# An antibody Fv against a Sulfurovum DUF4258 protein

The starting design was an antibody Fv that lay across strands and helices of a DUF4258 domain-containing protein from Sulfurovum sp. Every structure and binding effect described here was computed, and none was measured.

Target: MKFRLSSHAKDVMENRKIKENWVYEILSNPSTTLDIQENEKHLYGIINEYDNRCLKVVINPLKNLVITVYFDRKMKKKGCK

Starting design: VH: EVQLVESGAEVKKPGSSVKVSCKASGGKFSSYGITWVRQAPGQGLEWVGGFIPGFDNPNYAQKFQGRVTITADESTSTAYMELTSLTSEDTAVYYCARSYLDRIGVFYPWGQGTLVTVSS VL: DIQLTQSPSSLSASVGDRVTITCQASQDILYYLNWYQQKPGKAPNLLIYDDDELHTGVPSRFRGSGSGTDFTFTISSLQPEDIATYYCQQGLLYPPTFGQGTRLEIK

Predicted starting complex, target first:
């Protein structure tokens, strides 16, 4: 099932120039996953075409919903992988 | 800049309920969460529960599960925390704080606190 | 639940001293450790988030460091207005938890 983007996530992506295909790539193949609780996971992936930056995607997997996205500079150093 | 203003102090009897409000101004209310933290007199900070937009249900600390209900009204930019079956051990200052969406787990700013006193 | 143990529970220091407070987590929390200052009768105030990031408007004498389970909060030159209780808090897993607090006094 395809993940939907929350209105907040859409706003952040537009303002920070985060491409949808980066988000869906991480949703499909994250390099790191943190399972916070049933309705909250944090997914990370490296975006090679944008200076190998680490993108964090926060989801509610019970609703197939992307809550927010942002670049995580510190996680790149600590294991974005 | 986000500001949070809480409702006034309350004096309650054991067995009753209290509902504390937290009115937010600034920012887009749908773009951040609200968390609740309490502090008994002379004691440390204890998380009660909170919500983040897009998650279906609030999260509650286990010790409050079944007694606490956290809600929000987007039209008034106000969050609420209701705690039932009060005992004297619930006497505390109850703070609301903004939970960031782009720094999950970080709380800022905080409301001024609401003193709830439960006495027989 | 993740336990956070602060050390010391209280301390006294002189203006100009270097002050160090530690926070130890019961399990790996990566860098998701925040520090708050609470003055008497006031709400907590965010000083440092994500281990070592200084919150906007916070004086540069405050510093955080560490990772994993061992974290340190430092005031490089203690000022009179730094009298407060300091709390660490982890924001990785539910429930978010706080250390027991460190009460800082001026000699």
């Amino acid at each position: 099932m395809k993940f939907r983007l929350s209105s907040h996530a859409k706003d952040v992506m537009e303002n920070r120039k985060i491409k949808e295909n980066w988000v869906y790539e991480i949703l499909s193949n994250p390099s790191t996953t943190l399972d916070i609780q049933e309705n909250e996971k944090h997914l990370y992936g490296i975006i090679n075409e944008y200076d190998n930056r680490c993108l964090k995607v926060v989801i509610n997997p019970l609703k197939n919903l992307v809550i927010t996205v942002y670049f995580d500079r510190k996680m790149k150093k600590k294991g974005c992988k | 800049e986000v500001q949070l203003v809480e409702s006034g102090a309350e004096v309650k009897k054991p067995g009753s309920s209290v509902k504390v409000s937290c009115k937010a101004s600034g920012g887009k209310f749908s773009s951040y969460g609200i968390t609740w933290v309490r502090q008994a007199p002379g004691q440390g900070l204890e998380w009660v529960g909170g919500f983040i937009p897009g998650f279906d249900n609030p999260n509650y600390a286990q010790k409050f599960q079944g007694r606490v209900t956290i809600t929000a009204d987007e039209s008034t930019s106000t969050a609420y925390m209701e705690l039932t079956s009060l005992t004297s051990e619930d006497t505390a200052v109850y703070y609301c704080a903004r939970s960031y969406l782009d720094r999950i787990g970080v709380f800022y700013p905080w409301g001024q606190g609401t003193l709830v006193t439960v006495s027989s | 639940d993740i336990q956070l143990t602060q050390s010391p529970s209280s301390l006294s220091a002189s203006v100009g001293d270097r002050v160090t407070i530690t926070c130890q987590a019961s399990q790996d929390i990566l860098y998701y450790l925040n520090w708050y200052q609470q003055k008497p009768g006031k709400a907590p105030n965010l000083l440092i988030y994500d281990d070592d990031e200084l919150h906007t408007g916070v004086p540069s004498r405050f510093r955080g460091s560490g990772s994993g389970t061992d974290f340190t909060f430092t005031i490089s030159s203690l000022q009179p207005e730094d009298i407060a209780t300091y709390y660490c808090q982890q924001g990785l897993l539910y429930p978010p938890t706080f250390g027991q607090g460190t009460r800082l006094e001026i000699k």

Numbering is sequential along each chain. HC and LC mark the antibody's heavy and light chains, and unmarked residues belong to the target.

In CDR-H2, HC F55 rested against N39, E40, N60 and I67, while HC D56 paired with K63. CDR-H3 reached helical H8 and R16 and strand residues H42, T68 and Y70. The light chain covered I36 and the stretch from D72 to M75.

## The heavy-chain loops and the target's strands

The first variant, HC F55→S with LC Y94→L in CDR-L3, underperformed the starting design in silico. LC Y94 had lain against I36 and Q37 and hydrogen-bonded to E40. Neither replacement kept a steady contact, so removing both rings probably left too much surface uncovered.

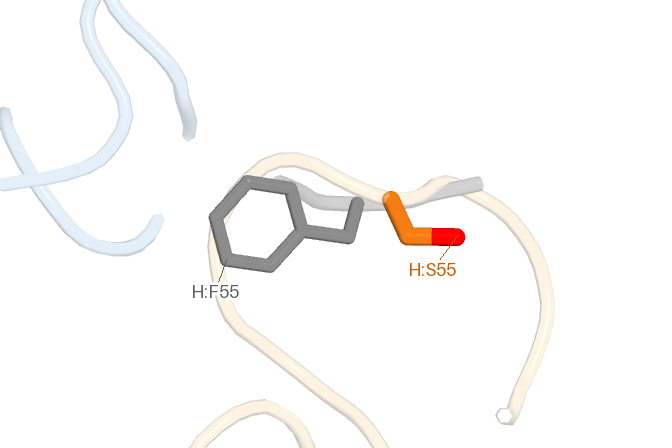
HC F55→S, with the old binder laid onto the new pose and no target residue near enough to draw; close-ups show old side chains gray, new ones orange and target residues blue. Each close-up shows one of several predicted models, with close polar atoms joined by dashes; the text follows the consensus of the predictions, so the two can differ.

HC G54→A in CDR-H2 with HC D102→N in CDR-H3 was expected to reduce affinity. Alanine reached I67, but the backbone hydrogen bond to N60 disappeared. Neutral asparagine gave up the aspartate's salt bridge to R16, another plausible cost.

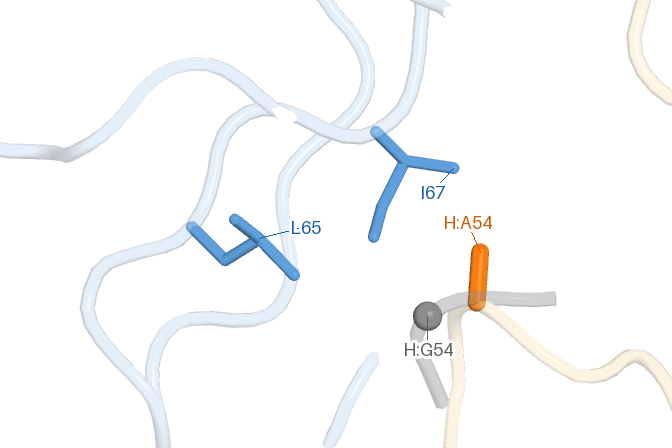
HC G54→A beside L65 and I67.

Two CDR-H3 mutations, HC R103→L and HC I104→S, were predicted to weaken binding greatly. The arginine had only grazed Y70, and the isoleucine had leaned on H42. The variant could not be placed reliably, and those few contacts hardly explained so large a loss.

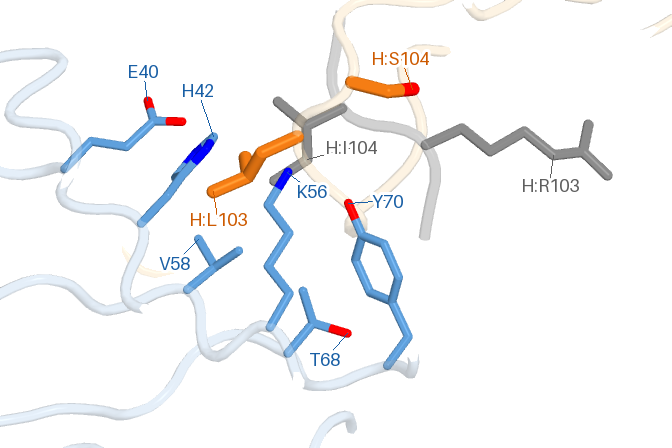
HC R103→L and HC I104→S laid onto the earlier pose, near H42, T68 and Y70.

Combining HC L101→F in CDR-H3 with LC Y32→F in CDR-L1 also underperformed badly in silico, leaving the pose uncertain. The leucine had fitted against H8 and T68, where a ring may be too bulky. The light-chain mutation removed the hydroxyl from a residue that had hydrogen-bonded to Y44.

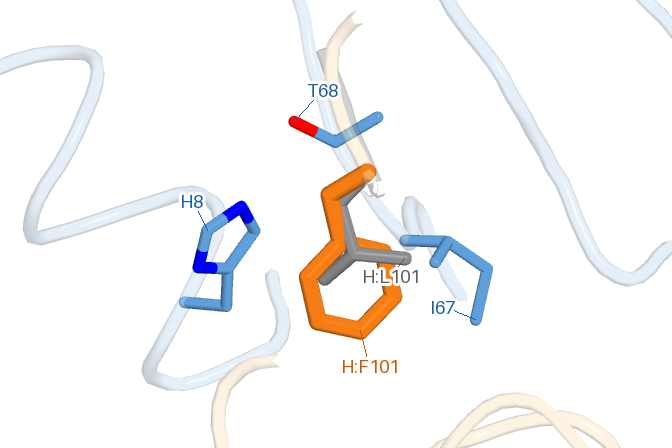
HC L101→F beside H8, I67 and T68.

Affinity was expected to fall with HC F55→Y and HC L101→P. No dependable pose emerged. Tyrosine added a polar group to a ring that had touched I67, and proline may have distorted CDR-H3 near H8.

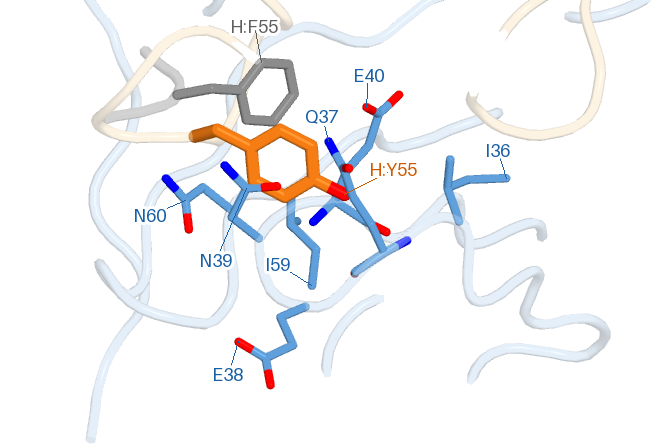
HC F55→Y laid onto the earlier pose, near N39, E40 and N60.

HC R103→S with LC D51→Y in CDR-L2 was predicted to weaken binding sharply, and its placement was unclear. The aspartate had no steady target contact and the arginine very little, so direct contacts offered no explanation.

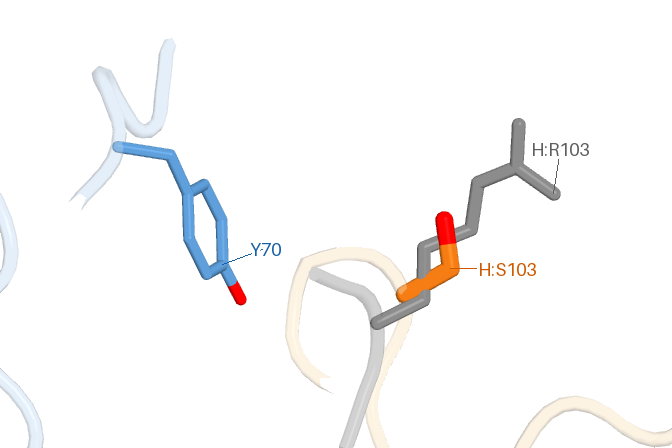
HC R103→S beside Y70.

Back in CDR-H2, HC F55→N and HC D56→K underperformed in silico. Without a trustworthy pose, I could only infer that losing a hydrophobic side chain near I67, or facing K63 with another positive charge, was unfavorable.

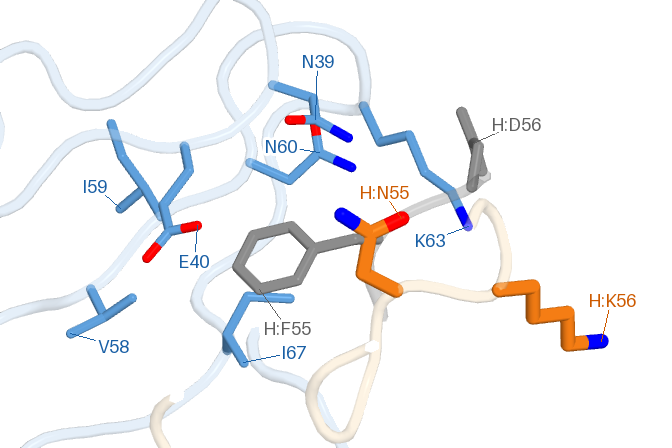
HC F55→N and HC D56→K laid onto the earlier pose, near N60, K63 and I67.

For HC I104→Y with LC L92→F in CDR-L3, a large reduction in affinity was expected. The original residues had met H42 and brushed L34 and I36, respectively. Larger rings may have crowded these strands, though the pose was too uncertain to tell.

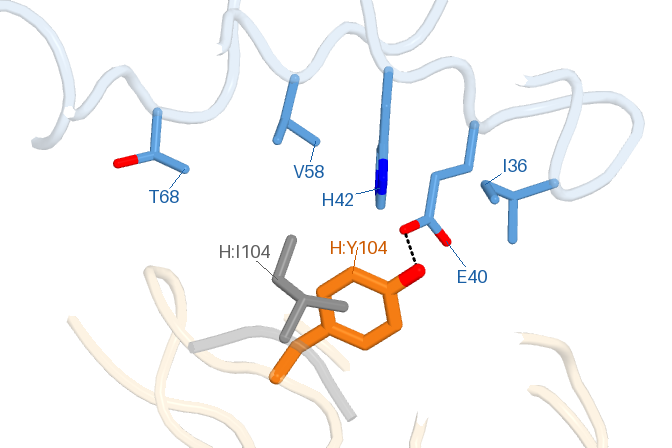
HC I104→Y among I36, E40, H42, V58 and T68.

## The light-chain edge and the K63 loop

LC Y31→I in CDR-L1 with LC L93→I in CDR-L3 left predicted binding about the same. LC I31 lost the hydrogen bond to D72 and touched K74 and K78, while LC I93 let go of I36. New hydrogen bonds from LC Y32 to D72 and from the HC I104 backbone to Y70 may have compensated. The starting design remained the best design so far.

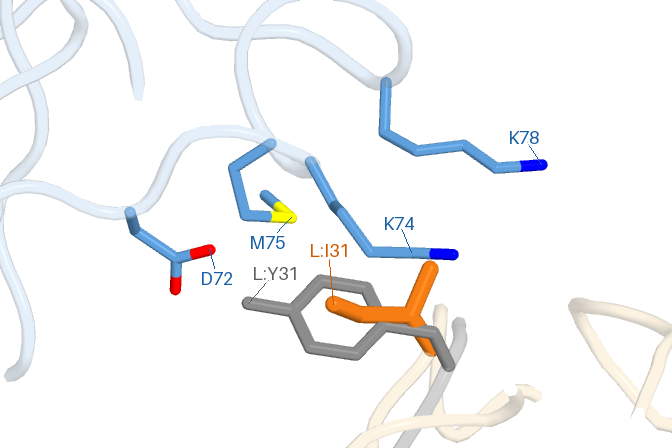
LC Y31→I beside D72, K74, M75 and K78.

HC L101→N with LC L30→M in CDR-L1 was predicted to weaken binding and gave no clear pose. The leucines had covered H8 and T68 on one side and M75 on the other. All three replacements of HC L101 had now fared poorly, suggesting that leucine suited the site, although each came with a second mutation.

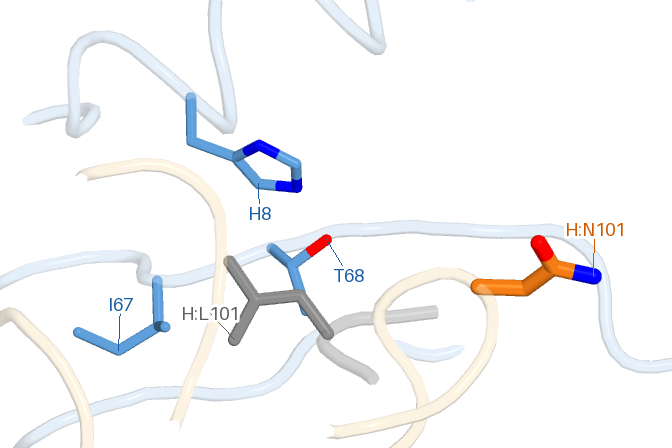
HC L101→N laid onto the earlier pose, near H8, I67 and T68.

The pair HC D56→L and LC L30→F underperformed in silico. Phenylalanine added L34 to the M75 contact, but leucine could only touch K63 without pairing with its charge. HC G54 and HC F55 also lost hold of N60, and these losses apparently outweighed the extra packing.

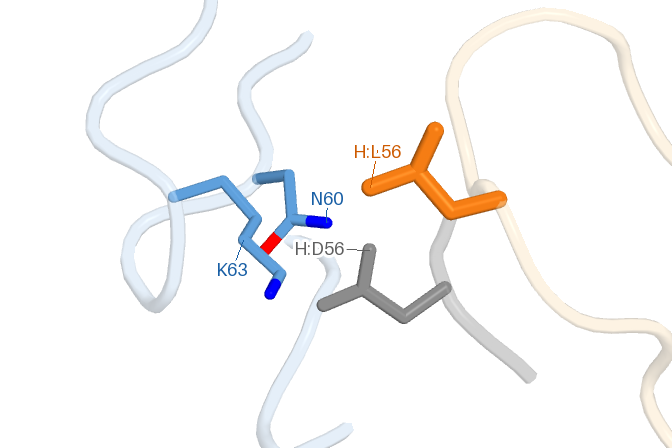
HC D56→L beside N60 and K63.

A steep drop in affinity was expected from HC R103→N with LC D52→T in CDR-L2. The pose was unresolved, but threonine could not reproduce the aspartate's salt bridge to K74. Every variant lacking HC R103 had fallen far behind, perhaps because the arginine supports its loop, though none changed it alone.

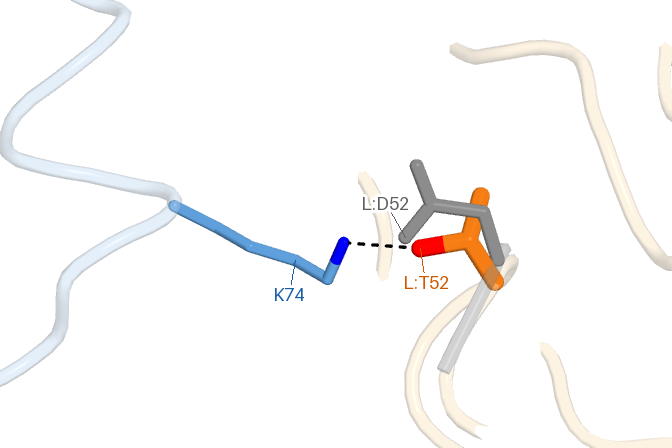
LC D52→T beside K74.

The neighboring CDR-H2 mutations HC D56→M and HC N57→D were predicted to strengthen binding. HC D57 took over the K63 salt bridge and made a backbone hydrogen bond to N39, which the asparagine had scarcely reached. Methionine settled against N39 and E40 as HC F55 shifted toward S6 and H8. Moving the charge along by one residue seemingly made room for new packing, and this became the best design so far.

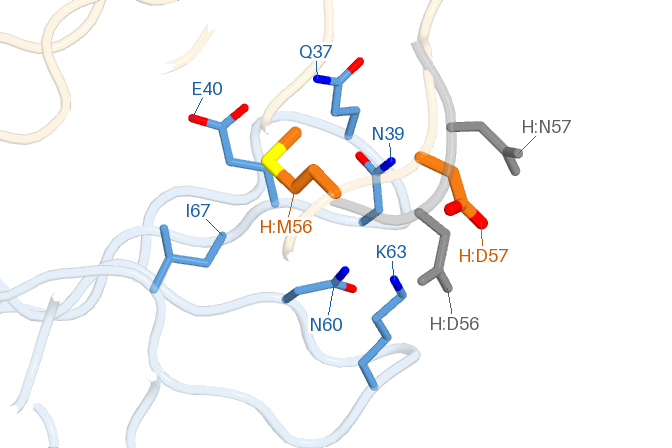
HC D56→M and HC N57→D near N39, E40, N60 and K63.

## The hydrophobic strand patch and the basic residues

On that background, HC F55→I with LC Y32→E outperformed the best design so far in silico, and both were kept. Isoleucine gave up S6 and H8 but retained L65, I67 and the backbone bond to N60, so a ring was apparently unnecessary here. Glutamate exchanged the tyrosine's hydrogen bonds to Y44, K56 and D72 for a salt bridge with K56. Either mutation could have driven the gain.

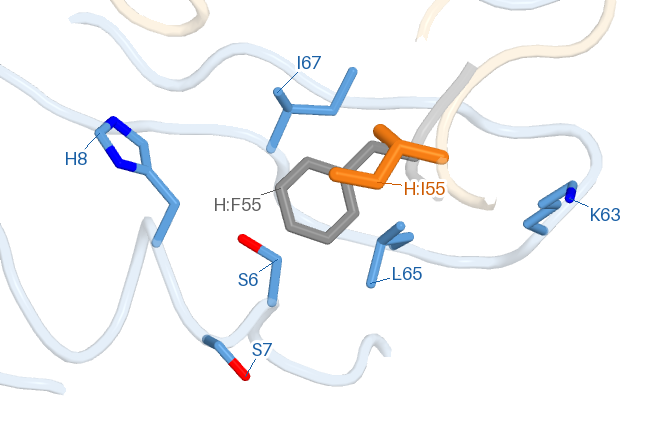
HC F55→I near H8, L65 and I67.

Adding LC E53→D in CDR-L2 and LC P96→R in CDR-L3 was expected to enhance affinity further. Where glutamate had paired with K74 alone, the shorter aspartate bridged both R73 and K74. The arginine only skimmed E40, a residue that LC Y94 now packed against as well. These gains may have offset HC D57 losing its salt bridge to K63, and both mutations were carried forward.

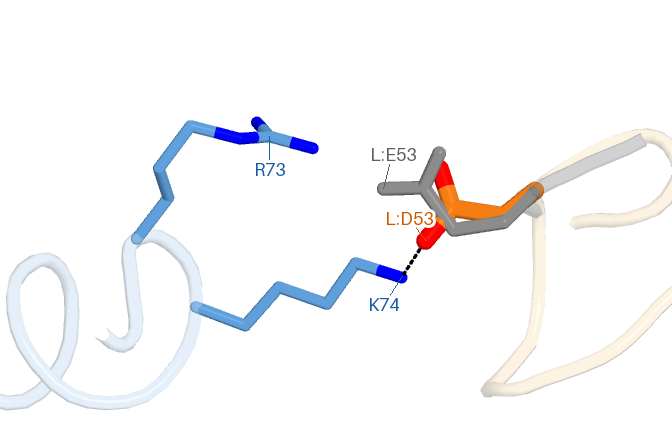
LC E53→D beside R73 and K74.

HC M56→D with LC Y31→F performed about as well in silico as the best design so far. The restored aspartate left N39 and E40 to engage N60 and K63, but HC I55 lost N60, L65 and I67. Phenylalanine kept K74 and lost the hydrogen bond to D72. The exchanges seemed to cancel, and neither mutation was kept.

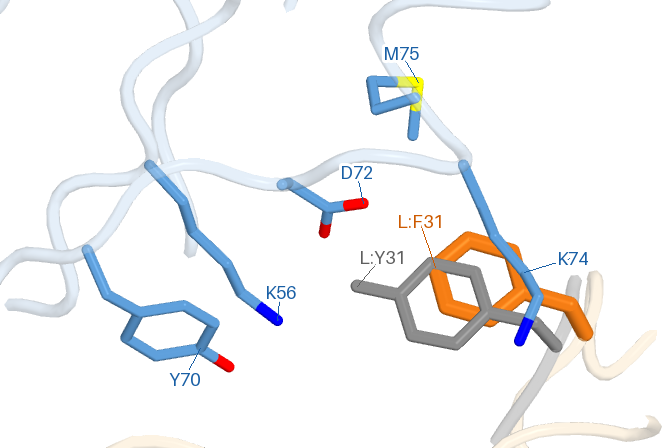
LC Y31→F near D72, K74 and M75.

HC D102→F with LC L92→G was predicted to weaken binding. The aspartate had paired with R16 and hydrogen-bonded to H8 and T68, whereas the ring made only glancing contacts. Glycine surrendered most of the packing on I36. As with the earlier asparagine, losing the charge at HC 102 was a likely contributor.

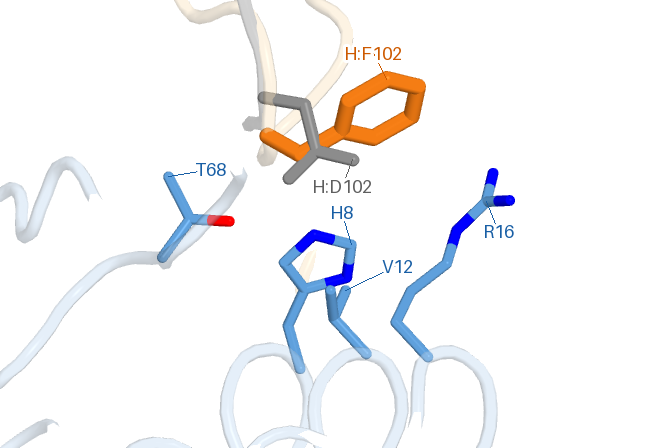
HC D102→F among H8, V12, R16 and T68.

## What the target wants from a binder

The overall best design carried HC F55→I, HC D56→M, HC N57→D, LC Y32→E, LC E53→D and LC P96→R. It far outperformed the start in silico, with a confidently modelled interface.

Final design: VH: EVQLVESGAEVKKPGSSVKVSCKASGGKFSSYGITWVRQAPGQGLEWVGGFIPGIMDPNYAQKFQGRVTITADESTSTAYMELTSLTSEDTAVYYCARSYLDRIGVFYPWGQGTLVTVSS VL: DIQLTQSPSSLSASVGDRVTITCQASQDILYELNWYQQKPGKAPNLLIYDDDDLHTGVPSRFRGSGSGTDFTFTISSLQPEDIATYYCQQGLLYPRTFGQGTRLEIK

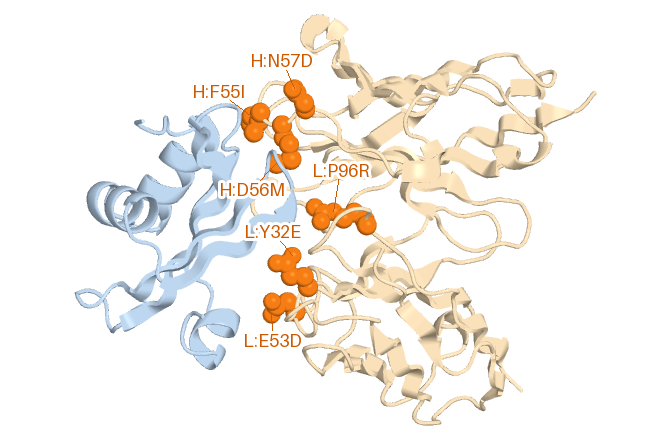
The final complex, with the target pale blue, the binder pale orange and side chains that differ from the start as orange spheres.

The predictions favored acidic side chains facing the target's basic residues: HC D102 at R16, LC E32 at K56, and LC D52 and LC D53 at the patch formed by R73 and K74. They also favored keeping an acid in CDR-H2 near K63, although that salt bridge was absent from the final model.

Between the charges, they favored aliphatic packing, with HC I55 on L65 and I67, HC M56 on N39 and E40, HC L101 on H8 and LC L92 on I36. LC Y94 supplied both a ring and a hydrogen bond around I36, Q37 and E40. LC 31 appeared more tolerant of change.

Because mutations came in pairs, the warnings apply to individual positions only by inference. The predictions argued against replacing HC L101, HC R103 or HC I104, putting polar residues at HC 55, and removing the acids that face R16 and K74.